# Side chains at the interface of a minibinder and a DUF2187 protein

The target is a DUF2187 domain-containing protein.

Target sequence: MNEFFPGQSVTYREHSGKVNFIDNDYITITIKEYCIPSEDAKYCKRNCAQVNLLVFRNYWHEVLDNEK

Starting minibinder: QTLLLEEIPGPNEVIAESPSEAKTALEKFLRDQRLPYTIEERRGKTFYILKEEIPAKNPKKPGEKAKDIYILAGNKIYLVAVLKEYIPLLIASN

Predicted complex (target, then binder):
């Protein structure tokens, strides 16, 4: 049974990234992040934009921990 | 303004294996987080417009409000924060 924690470095298929959100049924993996620390980020709730992959539990066996 | 249109679909993106997985995850997330929303559907996209108003964080216009909007388009979910006055334009433009 795979267990995840926020910020965990993982590889999913051809993508490497960090675990972002953890649900009982799925995780998301941030594979790209772009941060806007300037005044141009004033419309965003967060200063960073992300591309995340949604990985449901039935695919968790394909997620590899990069620290192991 | 033209810059507003460039912010849709915004810098935050979630990509699922299928449209049903994207929809399932988004609706579960909004339900689990107890985030009330309204729905608008346009040209195959579904806009989940959160009811909560958030500060726009514009120091030149204190009190200006925005809303988080989740946009479901096929197998993808986009998250944008849109100034309240521009939300109708966002929906009409997509």
């Amino acid at each position: 049974m795979n267990e995840f924690f926020p910020g965990q470095s993982v590889t999913y298929r051809e993508h490497s990234g960090k675990v972002n959100f953890i649900d009982n049924d799925y995780i998301t993996i941030t594979i790209k992040e772009y941060c806007i620390p300037s005044e141009d980020a004033k419309y965003c709730k967060r200063n960073c934009a992300q591309v995340n992959l949604l990985v449901f539990r039935n695919y968790w066996h394909e997620v590899l921990d990069n620290e192991k | 303004q033209t810059l507003l249109l460039e912010e849709i679909p915004g810098p935050n993106e979630v990509i699922a294996e299928s449209p049903s997985e994207a929809k399932t995850a988004l609706e579960k997330f909004l339900r689990d987080q107890r985030l009330p929303y309204t729905i608008e559907e346009r040209r195959g996209k579904t806009f989940y417009i959160l009811k909560e108003e958030i500060p726009a964080k514009n120091p030149k216009k204190p009190g200006e409000k925005a809303k988080d909007i989740y946009i479901l388009a096929g197998n993808k979910i986009y998250l944008v924060a849109v100034l309240k006055e521009y939300i109708p334009l966002l929906i009409a433009s997509n």

All structures and outcomes here come from prediction, not measurement.

## The paired strand and its surroundings

The first variant changes the binder's I to W at position 15 and E to I at position 21, and is predicted to impair binding severely. In the starting design, I15 on the first strand forms backbone hydrogen bonds with target N52 and L54, while E21 on the first helix rests against target F56. The variant cannot be placed reliably on the target, and either mutation could be responsible. The start remains the incumbent, the best design so far.

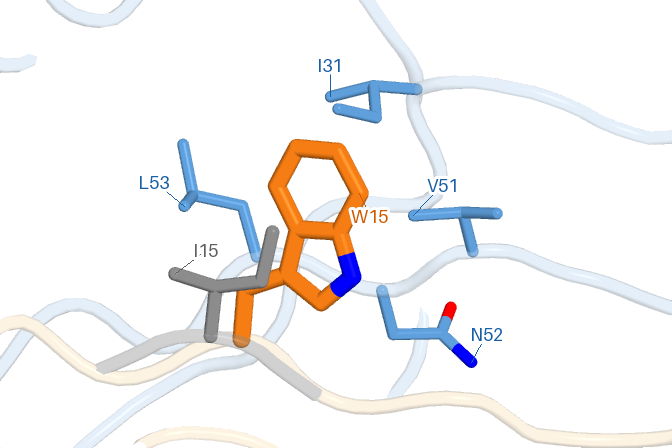
I to W at position 15 near target I31, V51, N52 and L53, with the old side chain gray, the new one orange and target residues blue. Each close-up shows one of several predicted models, with close polar atoms joined by dashes; only those that persist from model to model count as bonds in the text.

Pairing I to M at position 15 with D to E at position 68 gives a large predicted loss. D68, on the fourth strand, forms a salt bridge with target K45. Both mutations look mild, since methionine stays hydrophobic and glutamate keeps the charge, yet no dependable complex emerges to show what goes amiss.

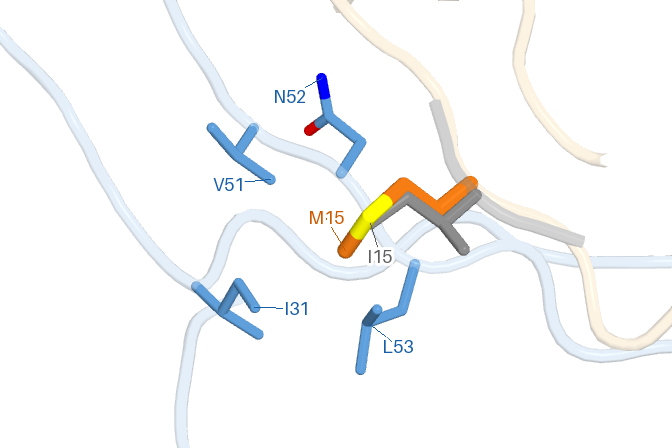
I to M at position 15, beside target I31, V51, N52 and L53.

Changing A to G at position 81 and Y to E at position 86 is computed to be favorable. Position 81, on the fifth strand, only grazes target Y43 before and after. Position 86, on the second helix, has no lasting target contact with either side chain. These contacts do not explain the gain, and neither mutation can take sole credit. Both enter the incumbent.

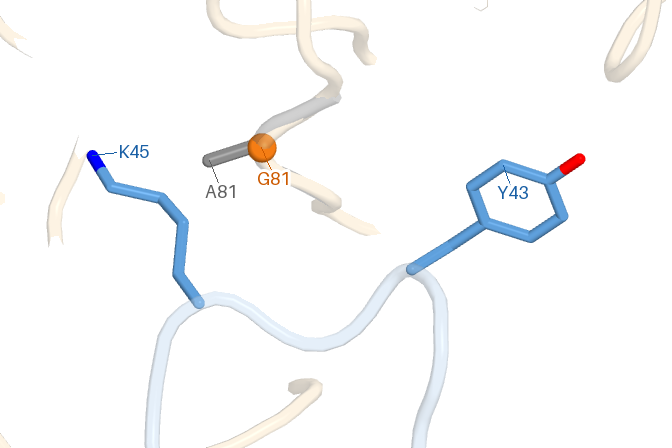
A to G at position 81 near target Y43 and K45, with the old binder overlaid on the new pose.

A to E at position 25, together with E to D at position 86, is computed to be strongly unfavorable. A25 on the first helix nestles against target Y26, L54 and F56, whereas E86 has no steady partner. The variant's placement is uncertain. Pushing a charge into that hydrophobic patch is a plausible cause, though the mutation at 86 may contribute.

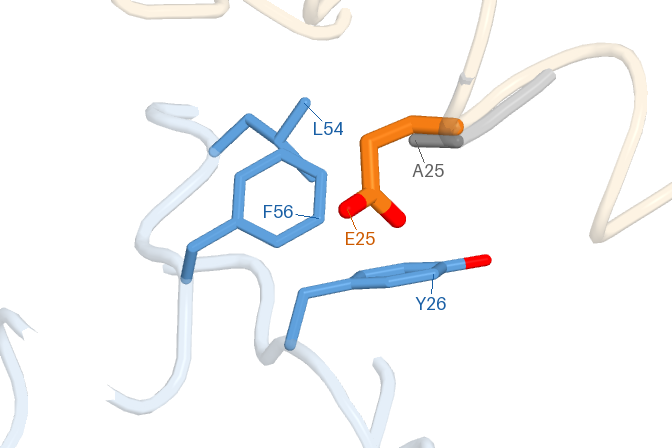
A to E at position 25, overlaid on the earlier pose with target Y26, L54 and F56.

With V to R at position 14 and I to Y at position 15, the predicted loss is large. V14 lightly touches target T28, N52 and L54, next to the backbone pairing made by I15. A long, charged side chain could disturb this strand, but without a trustworthy model its effect cannot be separated from the tyrosine's.

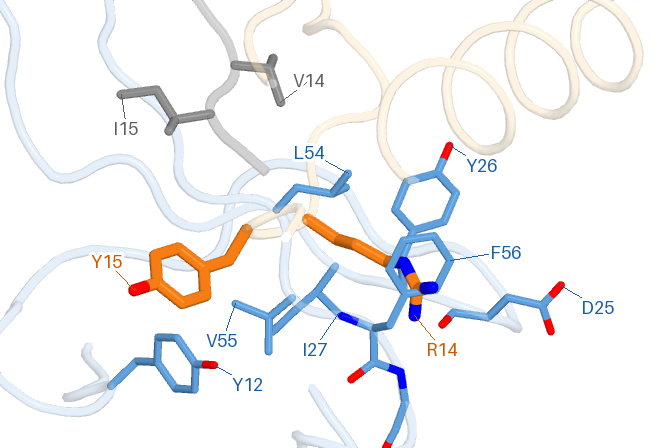
I to Y at position 15 and V to R at position 14, overlaid on the earlier pose with target Y12, D25, Y26, I27, L54, V55, F56 and R57.

## The loops and helices around the strand

The next variant carries G to L at position 10 and K to T at position 28, and is predicted to impair binding greatly. G10 lies in a loop skimming target R46, C48 and A49. K28, on the first helix, lies against target D23 and D25 and forms a salt bridge with D23. No clear binding mode remains. Leucine may crowd the loop, and threonine cannot supply lysine's charge.

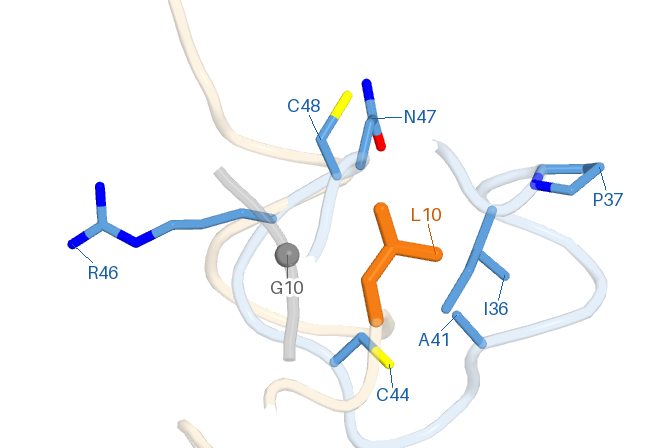
G to L at position 10, overlaid on the earlier pose with target I36, P37, A41, C44, R46, N47 and C48.

On its own, L to M at position 4 is computed to be neutral. In the incumbent, this loop residue touches target F21 and hydrogen-bonds through its backbone to target N20. Methionine holds neither contact, which suggests that they contribute little. The incumbent keeps L4.

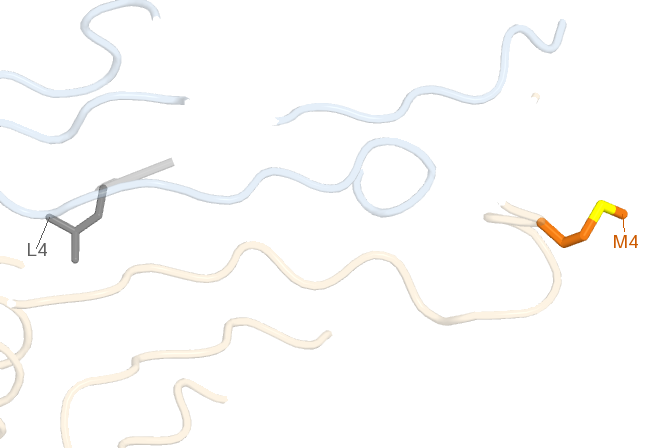
L to M at position 4, with the old binder overlaid on the new pose and no target residue near enough to draw.

A to L at position 16 brings a large predicted loss. A16 sits in the loop just after the first strand, against target L54, and the leucine variant finds no convincing placement. There is probably too little room here for a larger side chain, even a hydrophobic one facing a hydrophobic partner.

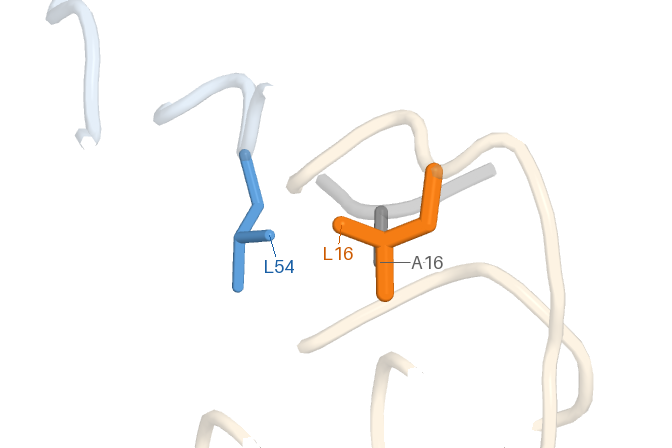
A to L at position 16, next to target L54.

Mutating L to R at position 90 leaves predicted binding about the same. L90, on the second helix, has no persistent target contact. The binder shifts, and arginine just brushes target D40. The charges are complementary, but so glancing an encounter seems to add little, and the mutation is not kept.

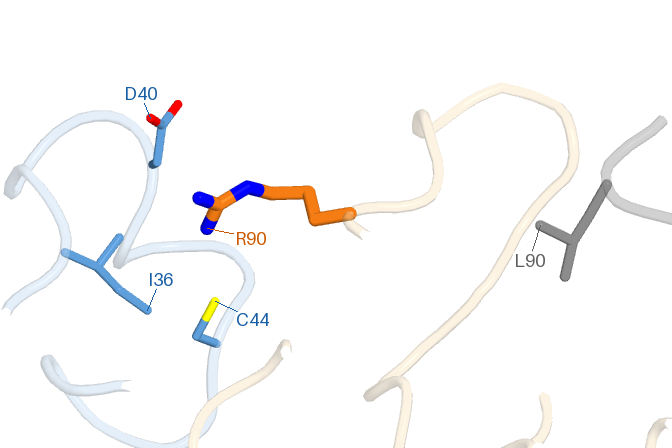
L to R at position 90 near target I36, D40 and C44, with the old binder overlaid on the new pose.

The combination of L to V at position 3 and K to Q at position 28 is computed to be highly unfavorable. Loop residue L3 only grazes target F21, while glutamine removes the charge that K28 offers target D23. The complex cannot be modelled with confidence. Suspicion again falls on the salt bridge, although neither variant so far changes K28 alone.

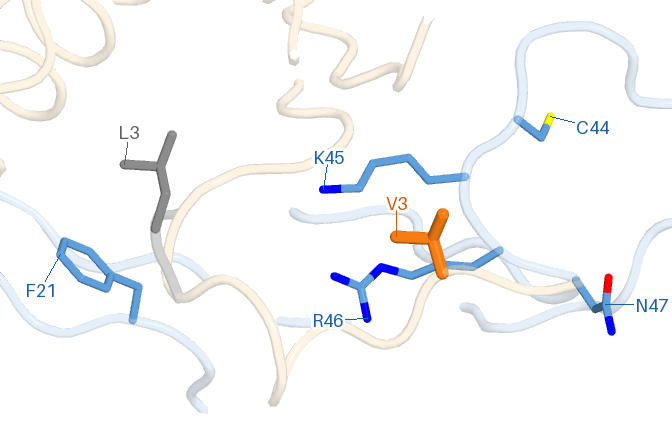
L to V at position 3, overlaid on the earlier pose with target F21, C44, K45, R46 and N47.

L to H at position 5 with E to D at position 17 makes essentially no predicted difference. Both sit in loops. Position 5 trades a faint contact with target N52 for a backbone hydrogen bond to target Q50, and binder Q1 and L3 settle against target F21. D17 preserves the hydrogen bond to target Y12 and the salt bridge with target R13, but loses glutamate's contact with target Y59. These changes may cancel, and the incumbent stands.

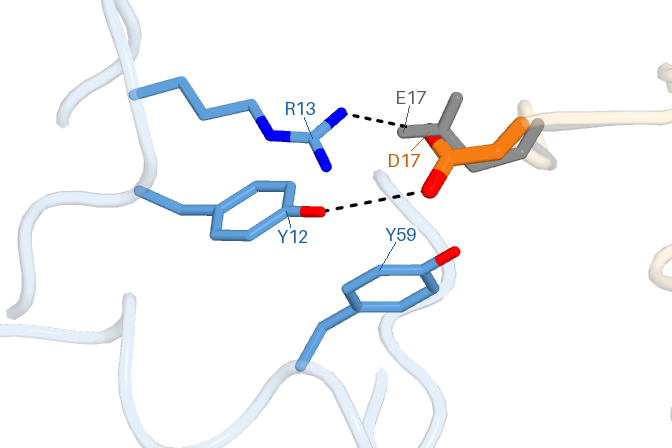
E to D at position 17, with target Y12, R13 and Y59.

## Target V51 and the K42–Y43 loop

I to F at position 15 is predicted to improve binding. Phenylalanine retains the backbone hydrogen bonds to target N52 and L54 and adds hydrophobic packing against target V51. The binder also shifts, so that its P9 meets target D40, its K57 hydrogen-bonds to target N47, and its E86 hydrogen-bonds to target Y43. The benefit may come from both the ring and the repositioning. Tryptophan, methionine and tyrosine each came with a second mutation, so their results do not establish what this site tolerates. F15 joins the incumbent.

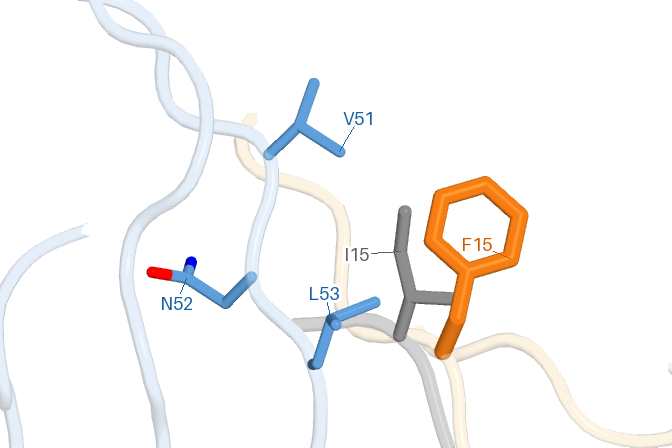
I to F at position 15, alongside target V51, N52 and L53.

Changing L to P at position 83 yields a predicted gain. On the fifth strand, leucine touches target K42, whereas proline lies against both K42 and Y43. Binder E86 now also rests on that tyrosine, and binder K57 gains a hydrogen bond to the backbone of target A41. Proline often disrupts strands, but here its compact, rigid ring may fit the target loop more closely. P83 is carried forward.

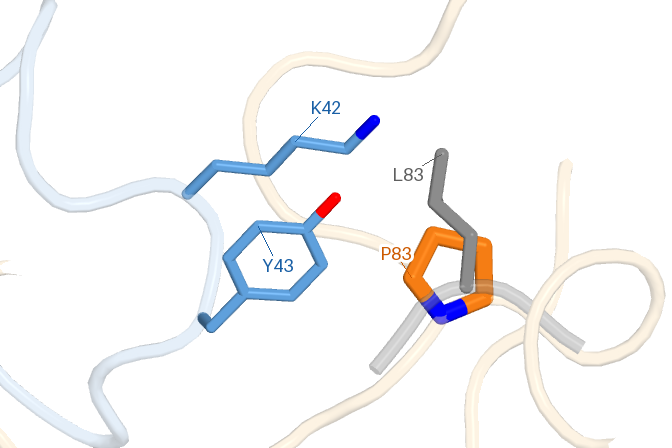
L to P at position 83, facing target K42 and Y43.

## The first helix and the charged contacts

K to M at position 28 is computed to be unfavorable, and the incumbent is unchanged. Methionine lies against target D25 and Y26 but gives up the salt bridge with D23. Elsewhere, binder V14 loses its contact with target L54, while binder K57 gains contacts with target A41 and R46. Since methionine has much of lysine's length without its charge, the result suggests that the charge matters, in keeping with the threonine and glutamine variants.

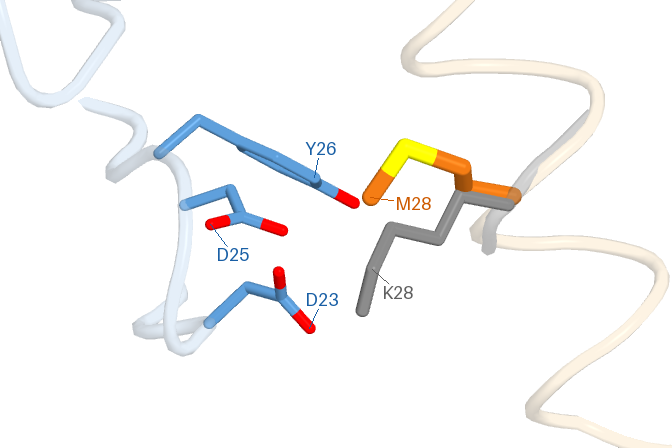
K to M at position 28, with target D23, D25 and Y26.

For K to M at position 60, the prediction is roughly unchanged. K60 sits in a loop close to the like charge of target K42, and methionine removes that pairing without making a stable contact of its own. Any repulsion appears to cost little, perhaps because water screens it. K60 stays.

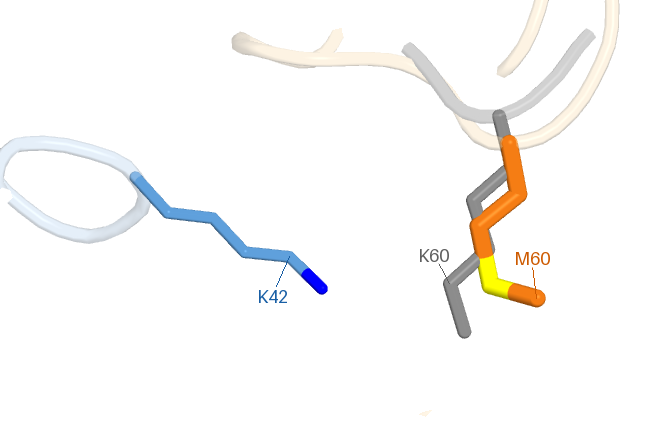
K to M at position 60, near target K42.

A to G at position 25 is predicted to impair binding sharply. Alanine's packing against target Y26, L54 and F56 gives way to a backbone hydrogen bond to Y26. Binder F15 picks up contacts with target I31, N52 and L53, but binder E13, A16 and E17 lose contacts with target N52, L54 and Y59, respectively. The methyl group probably seats the helix on the hydrophobic patch, and glycine may also loosen the helix itself.

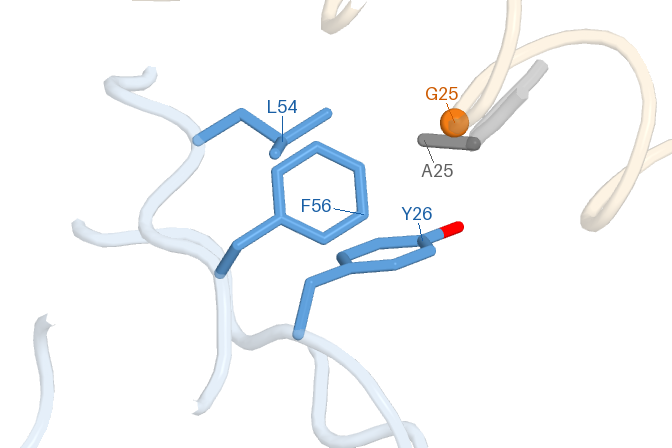
A to G at position 25, among target Y26, L54 and F56.

## The first strand and the second helix

Mutating E to D at position 13 produces a large predicted loss. E13 pairs its backbone with target Q50 and N52, whereas D13 pairs only with N52. Hydrogen bonds from binder N12 to target Q50 and from binder K57 to target N47 also disappear, although binder V80 gains contact with target Y43. Aspartate generally suits strands less well than glutamate, which may explain how a mutation that keeps the charge can fray the backbone pairing.

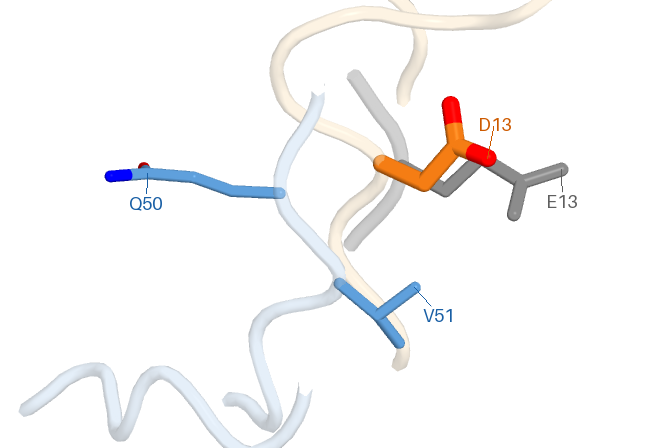
E to D at position 13, beside target Q50 and V51.

E to F at position 86 is computed to be very unfavorable. In the incumbent, E86 forms a salt bridge with target K42 and both touches and hydrogen-bonds to target Y43. Phenylalanine keeps only the packing, and a new contact between binder P9 and target I36 apparently cannot replace the polar interactions. A position that once had no steady partner can thus matter after the binder has shifted.

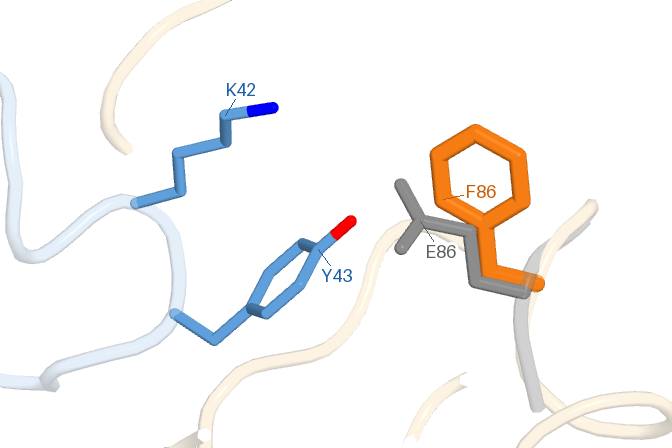
E to F at position 86, facing target K42 and Y43.

## The interface as a whole

The best design overall carries I to F at position 15, A to G at position 81, L to P at position 83 and Y to E at position 86. It shows a large predicted gain over the start, and its interface is modelled with confidence.

Final sequence: QTLLLEEIPGPNEVFAESPSEAKTALEKFLRDQRLPYTIEERRGKTFYILKEEIPAKNPKKPGEKAKDIYILAGNKIYLVGVPKEEIPLLIASN

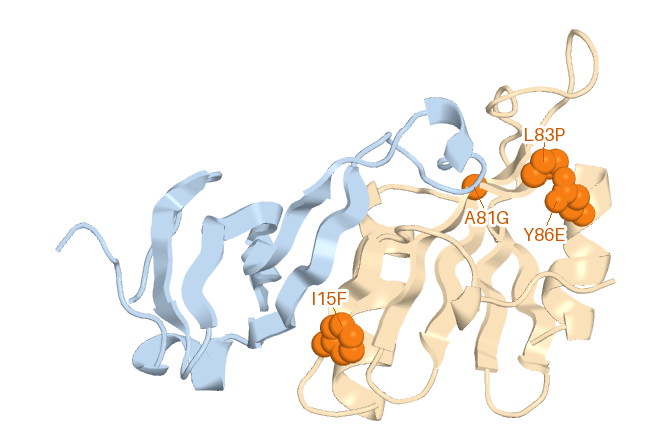
The whole final complex, with the target pale blue, the binder pale orange and side chains that differ from the start as orange spheres.

The predictions favor a binder strand whose positions 13 and 15 pair with the backbone of target Q50, N52 and L54. They prefer glutamate to aspartate at 13, and phenylalanine to isoleucine at 15, against target V51. Just beyond, they favor a small side chain at 16 against target L54, while either acidic residue at 17 reaches target Y12 and R13.

On the first helix, they favor alanine at 25 against target Y26, L54 and F56, and a positive charge at 28 opposite target D23. At the target's K42–Y43 loop, they favor proline at 83 and glutamate at 86, in a design where binder G81 pairs its backbone with Y43.

The mutations to avoid, by these predictions, are those that add bulk at 16, remove the methyl group at 25 or probably put a charge there, weaken the strand at 13, or trade the salt bridges at 28 and 86 for hydrophobic contact. The mutations tried at binder positions 4, 5, 60 and 90 make little predicted difference.